A nanobody against the exodeoxyribonuclease 7 small subunit

The target is the exodeoxyribonuclease 7 small subunit from a Dehalococcoidia bacterium: MQEESKTDDEFKDLTFEQALEQLEETVRAMEAGELSLQETTALFERGMRLANYCGDVLSKAELKITQIQTAYGESPEPADAEPF

The starting nanobody, numbered sequentially along its chain, is: QVQLVESGGGSVQAGGSLRLSCAASGNTSLIFVIGWFRQAPGKEREGVAALLPAASSSYYADSVKGRFTVSLDNAKNTVYLQMNSLKPEDTALYYCAAAVRLRGGLGLRAEDVDYWGQGTQVTVSA

Folding the sequences together gives this model.
């Protein structure tokens, strides 16, 4: 059975840096003041999806950092860390 | 990273219609704006139509408003240009173009394009 992906497939082909740049560009376009209300709302929604994607990547980075710290015999493992 | 392939060009008599297609592949989520340019012999490349996919907003050159319609099929990553009421002055090489950001405002200027297609010829005879 084909399962629905947990991640937003819209941005899966982007690296973190590319997604962050796209988020910045989306914000810049909204700030330029040349968009209609409808266009601004659509870009805001896209920006929210980009921000969520970036947040998910950062959460995975925190977990990875914790795993690296554990490998070197440091303090007890913090939950849910993932590297950048 | 993005490849654009046009099709649908050809010859038609004035008053006729054609539909151009532009299939996009690769990292298509990078595309912030996509559209069509044309270049007639001896003239500079000019913007024809552009679409902002996230907002479903379309922009047209004054010379084609009311006659041309740009649209997007997200499922096929394909942009269309429906050209109606064609005139001899619409004769040109038509290019699909995409940009990863809005560098100079809402319009799509040639110097801001990141990816170009190979072009498809449209010829309108009197």
């Amino acid at each position: 059975m084909q399962e629905e992906s947990k991640t937003d497939d819209e941005f899966k082909d982007l690296t973190f840096e590319q997604a962050l740049e796209q988020l910045e560009e989306t914000v810049r376009a909204m700030e330029a003041g040349e968009l209609s209300l409808q266009e601004t709302t659509a870009l805001f929604e896209r920006g929210m999806r980009l921000a969520n994607y970036c947040g998910d990547v950062l959460s995975k980075a925190e977990l990875k950092i914790t795993q690296i710290q554990t490998a070197y015999g440091e303090s007890p493992e913090p939950a849910d860390a993932e590297p950048f | 990273q993005v490849q654009l392939v046009e099709s649908g060009g050809g010859s038609v008599q004035a008053g006729g219609s054609l539909r151009l297609s532009c299939a996009a592949s690769g990292n298509t989520s990078l595309i912030f704006v996509i559209g069509w340019f044309r270049q007639a012999p001896g003239k500079e490349r000019e913007g024809v139509a552009a679409l902002l996919p996230a907002a479903s907003s379309s922009y047209y050159a004054d010379s084609v408003k009311g006659r041309f319609t740009v649209s997007l099929d997200n499922a096929k990553n394909t942009v269309y240009l429906q050209m109606n009421s064609l005139k001899p002055e619409d004769t040109a090489l038509y290019y699909c173009a995409a940009a990863v950001r809005l560098r100079g405002g809402l319009g799509l200027r040639a110097e801001d394009v990141d990816y170009w297609g190979q072009g498809t010829q449209v010829t309108v005879s009197a």

All structures and binding outcomes described here come from prediction, not measurement.

The first candidate combines G26Y and S29G in the nanobody's first binding loop, CDR1, with G105P and L106Q in its third, CDR3, and the set is predicted to hurt binding. Neither it nor the starting design has a reliably modelled position on the target, so no contact explains the loss. The starting design remains the incumbent, the best design so far and the one on which each new candidate is built.

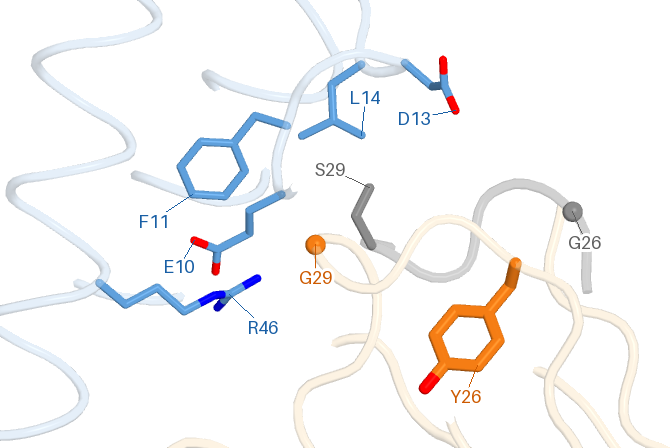
S29G and G26Y are shown with target Glu10, Phe11, Asp13, Leu14 and Arg46, with old side chains gray, new ones orange and target residues blue. Throughout, dashed lines are the polar contacts of just the one model drawn; the text counts only contacts that most of the models share.

The predicted effect of G26D on binding, judged against the incumbent, is a reduction. Aspartate adds a negative charge to CDR1 and removes some of glycine's backbone freedom, but with the docking still uncertain, neither change can be blamed.

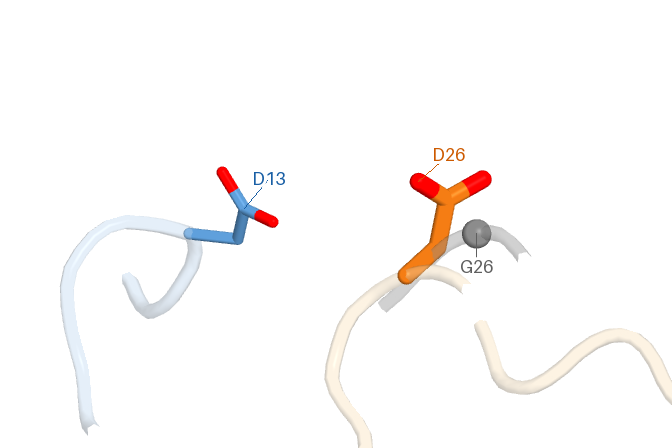
G26D is shown with target Asp13.

Next come R101K, L102A, G105P and L106K, all in CDR3: modelled binding worsens. The loop gives up two hydrophobic leucines and acquires a rigid proline. No dependable interface emerges to show which substitution matters.

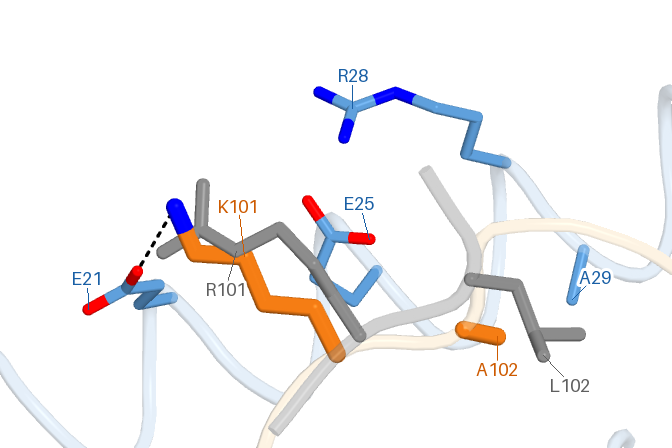
R101K and L102A are shown with target Glu21, Glu25, Arg28 and Ala29.

With F32V in CDR1 and A54T, S57T and Y59N in CDR2, computed target engagement is reduced relative to the incumbent. Two aromatic rings give way to smaller groups, and two small side chains become branched. The complex remains ill defined, leaving the cause open.

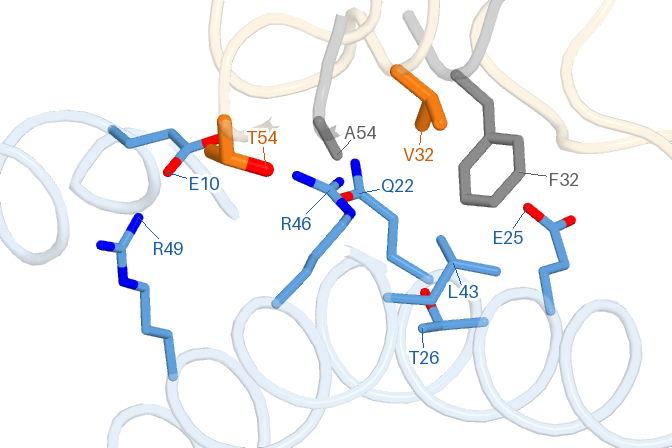
F32V and A54T are shown with target residues including Glu25, Thr26, Leu43 and Arg46.

If N27R in CDR1 is tested together with R101Y, L102N and G105Y in CDR3, the candidate is expected to come out behind the incumbent. In effect, a positive charge moves between loops while CDR3 gains aromatic bulk. There are no trustworthy contacts to compare.

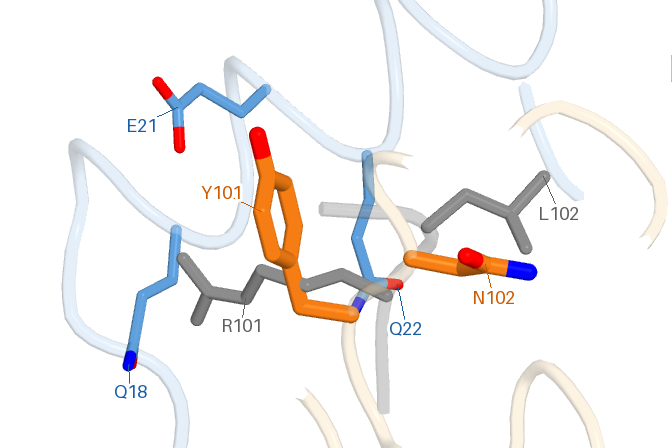
R101Y and L102N are shown with target Gln18, Glu21 and Gln22, with the old binder laid onto the new pose.

Binding is evaluated for A54S, which is predicted to hurt it. The substitution adds only a hydroxyl group to CDR2, and without a settled arrangement of the two proteins its cost goes unexplained.

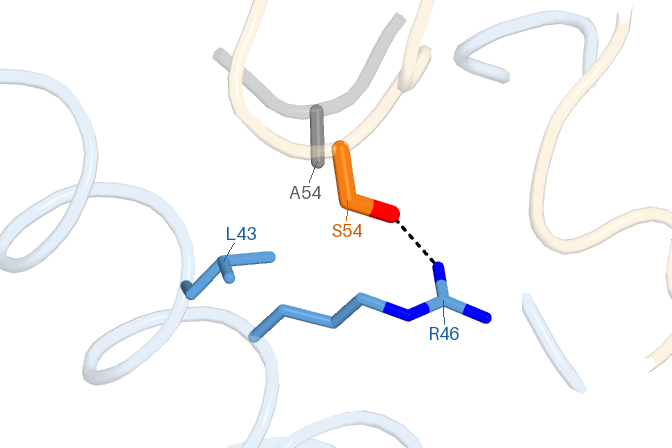
A54S is shown with target Leu43 and Arg46.

The joint effect of G26R, N27Y, S57T and G105V on computed binding is a reduction. These substitutions enlarge residues in all three loops, including two glycines. Lost flexibility could contribute, but the placement is too doubtful to support a specific reason.

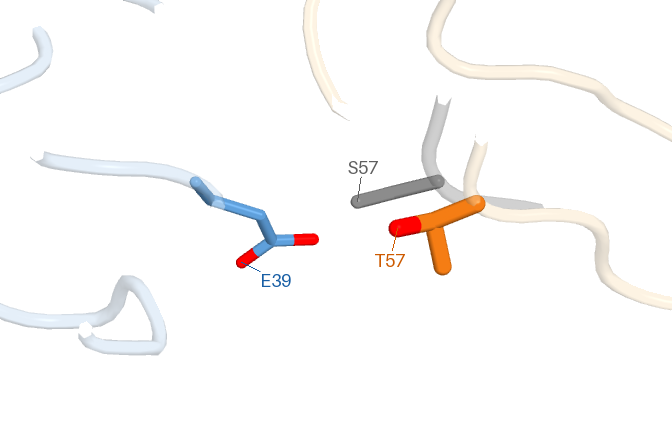
S57T is shown with target Glu39.

Another candidate carries N27A in CDR1, A54G in CDR2, and G105I and L106Q in CDR3: predicted binding worsens. Trimming the first two loops and shifting hydrophobic bulk along the third yields no credible interface to interpret. The starting design is still the incumbent.

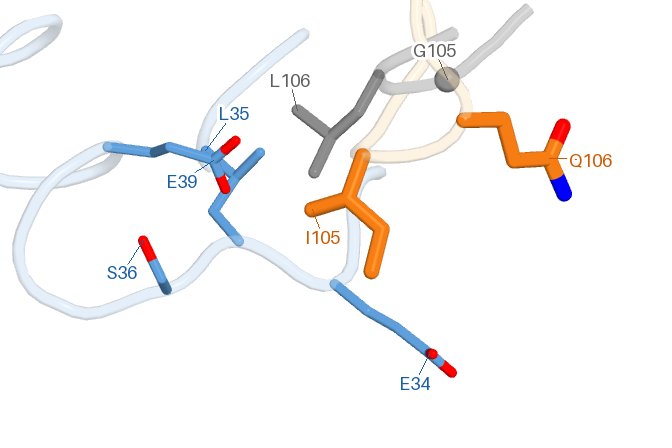
G105I and L106Q are shown with target Glu34, Leu35, Ser36 and Glu39, with the old binder laid onto the new pose.

With S29G alone, predicted target engagement is improved relative to the incumbent. The nanobody now takes up a well-defined position, in which the backbone of Gly29 in CDR1 forms a hydrogen bond to Arg46 on a target helix. Glycine can adopt backbone angles that are costly for serine and needs less room, either of which may let the loop approach. The same substitution was part of the losing first candidate, where its companions evidently outweighed it. S29G is carried forward.

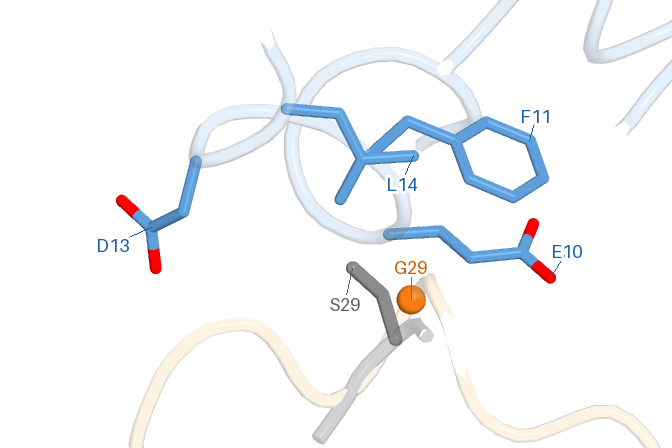
S29G is shown with target Glu10, Phe11, Asp13 and Leu14.

If S57E is tested, it is expected to come out far behind the new incumbent. Ser57 in CDR2 lies against target Glu39 and hydrogen bonds to it, whereas the variant can no longer be placed reliably. Glutamate replaces a small hydrogen bond donor with a longer, negatively charged group beside a target carboxylate, so repulsion and crowding are plausible causes.

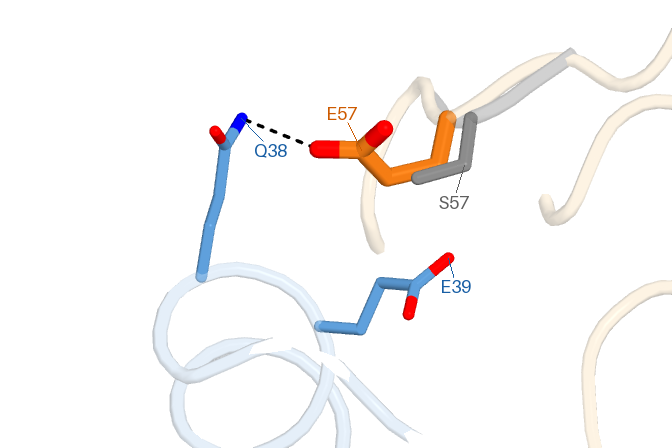
S57E is shown with target Gln38 and Glu39.

Binding is evaluated for G26I, which is predicted to hurt it severely. Gly26 in CDR1 only grazes target Asp13, yet with isoleucine the docking becomes uncertain. So slight a contact does not explain the loss. Since aspartate alone also lost here, as did sets containing tyrosine or arginine, the loop may need glycine to hold its shape.

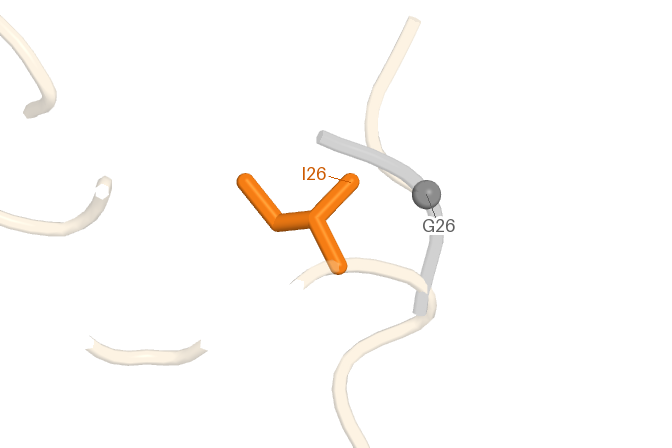
G26I is shown with the variant laid onto the earlier design's pose, with no target residue close enough to draw.

The combined effect of G29L, L52T, A55H and G105W on modelled binding is a large reduction. In the incumbent, the Gly29 backbone bonds to target Arg46, while Ala55 in CDR2 bonds through its backbone to target Gln38 and rests against Glu39. Nanobody Leu52 and Gly105 merely brush target Leu43 and Glu34, respectively. The variant has no clear binding mode. Bulky groups at three formerly small positions may prevent close approach, although no single substitution can be held responsible.

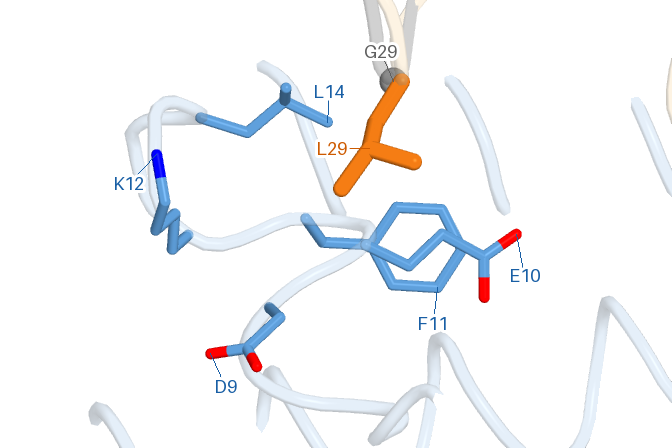
G29L is shown with target Asp9, Glu10, Phe11, Lys12 and Leu14, with the variant laid onto the earlier design's pose.

The next substitution is R101N in CDR3: predicted binding worsens sharply. Arg101 lies against Glu25 on a target helix, and with asparagine the complex is no longer well defined. The shorter, neutral side chain probably lacks the reach and positive charge that suit this acidic surface.

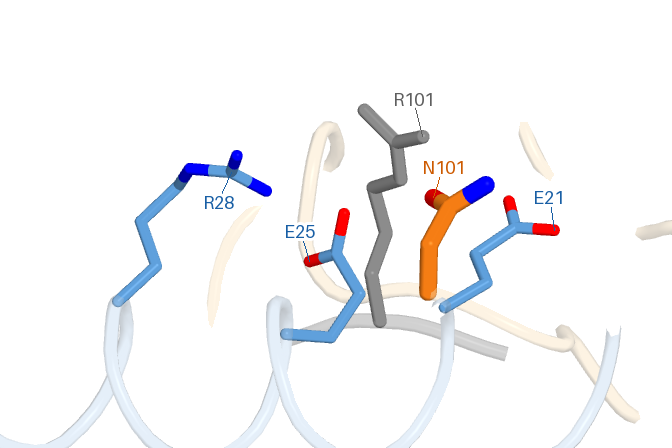
R101N is shown with target Glu21, Glu25 and Arg28.

With N27D in CDR1, computed target engagement is greatly reduced. Asn27 hydrogen bonds to the backbone of Asp13 in a target loop, while the variant finds no dependable position. Aspartate has nearly the same shape as asparagine, which points to chemistry as the likely cause: it lacks the amide's hydrogen bond donor and brings a negative charge toward an acidic residue.

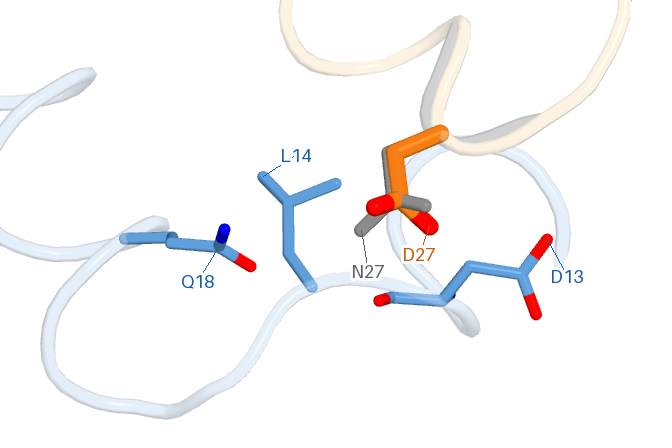
N27D is shown with target Asp13, Leu14 and Gln18, with the variant laid onto the earlier design's pose.

If L30V is tested, it is expected to fall far behind the incumbent. Leu30 in CDR1 nestles against target Leu14 and Gln18, and the substitution leaves the whole placement in doubt. Valine is also hydrophobic, but it is shorter and branches closer to the backbone, so it may fail to fill the same space.

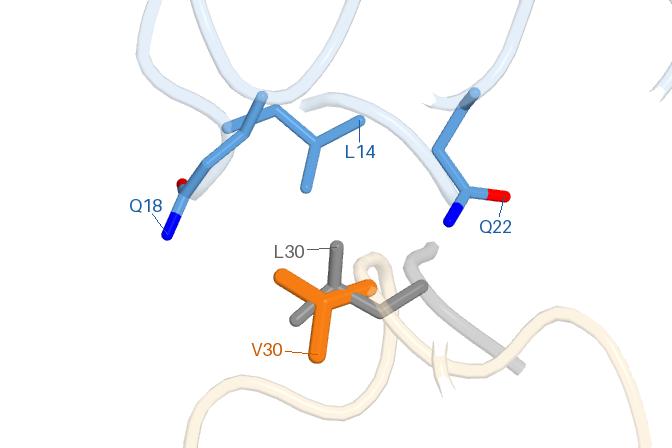
L30V is shown with target Leu14, Gln18 and Gln22.

Binding is evaluated for N27Q, which is predicted to help it greatly. Like asparagine, Gln27 hydrogen bonds to the backbone of target Asp13, but it also packs against that residue and bonds to target Gln18. The extra methylene apparently lets a neutral amide span the target's loop and the adjoining helix. Read alongside N27D, this suggests that both the amide and its reach matter. N27Q joins S29G in the incumbent.

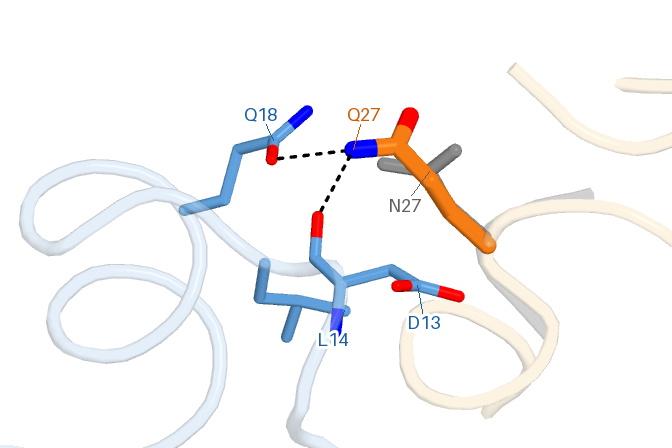
N27Q is shown with target Asp13, Leu14 and Gln18.

The predicted effect of F32L, V33I, Y59H and V100N on binding, judged against that incumbent, is an improvement. In CDR1, Phe32 lies against target Glu25, Thr26, Ala29 and Leu43, whereas the smaller Leu32 meets Arg46 instead. Nanobody positions 33 in CDR1 and 59 in CDR2 make no persistent target contact before or after. In CDR3, Asn100 keeps the backbone hydrogen bond that valine makes to target Gln22.

Contacts also shift elsewhere. Nanobody Leu52 gains packing against target Glu39, Ser57 a hydrogen bond to target Gln38, and Leu102 packing against target Leu35. In exchange, Gln27 and Ala54 stop packing against target Asp13 and Arg46, respectively, and Arg101 loses a salt bridge with target Glu25. The gain may reflect a modest reseating of the loops, and it cannot be assigned to any one substitution. All four are kept.

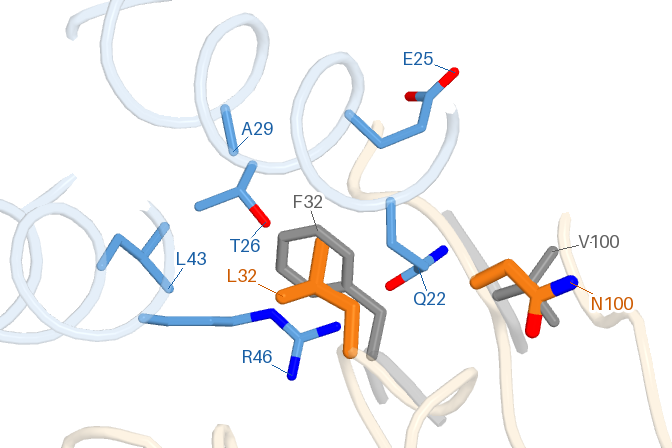
F32L and V100N are shown with target Gln22, Glu25, Thr26, Ala29, Leu43 and Arg46.

The best design overall carries N27Q, S29G, F32L, V33I, Y59H and V100N. It has a confidently modelled interface and is predicted to bind far better than the start. Its sequence is: QVQLVESGGGSVQAGGSLRLSCAASGQTGLILIIGWFRQAPGKEREGVAALLPAASSSHYADSVKGRFTVSLDNAKNTVYLQMNSLKPEDTALYYCAAANRLRGGLGLRAEDVDYWGQGTQVTVSA

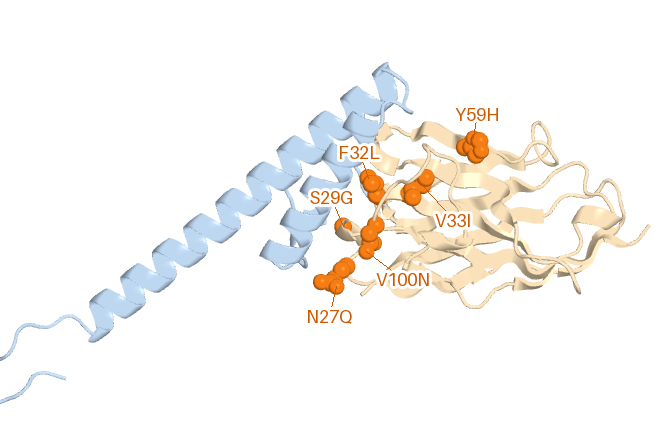
The whole final complex is shown with the target pale blue, the binder pale orange and the side chains that differ from the start as orange spheres.

Against this target, the predictions favor a closely fitted CDR1. Glutamine at position 27 links the backbone of target Asp13 to target Gln18, and glycine at 29 offers its backbone to target Arg46. Leucine at 30 covers target Leu14 and Gln18, while the backbones of positions 30 and 100 bond to target Gln22. Leucine at 32 rests on target Arg46, though its support comes only from a combined change.

In CDR2 they favor small residues, Ala55 and Ser57, against target Gln38 and Glu39, with Leu52 packing against target Glu39 and Leu43. In CDR3 the favored design presents the long, positive Arg101 and Arg103 to target Glu25, the former packing against it and the latter forming a salt bridge. Its hydrophobic Leu102 meets target Ala29 and Leu35, and the backbones of Gly104 and Gly105 bond to target Glu34.

The predictions argue against acidic side chains at nanobody positions 27 and 57, which face acidic target residues, against shortening Leu30 or Arg101, and against replacing Gly26 or Ala54. Every replacement of Gly105 also loses, though always alongside other substitutions. The favored binder keeps small residues where backbone must come close, and offers hydrogen bond donors or positive charge where the target is acidic.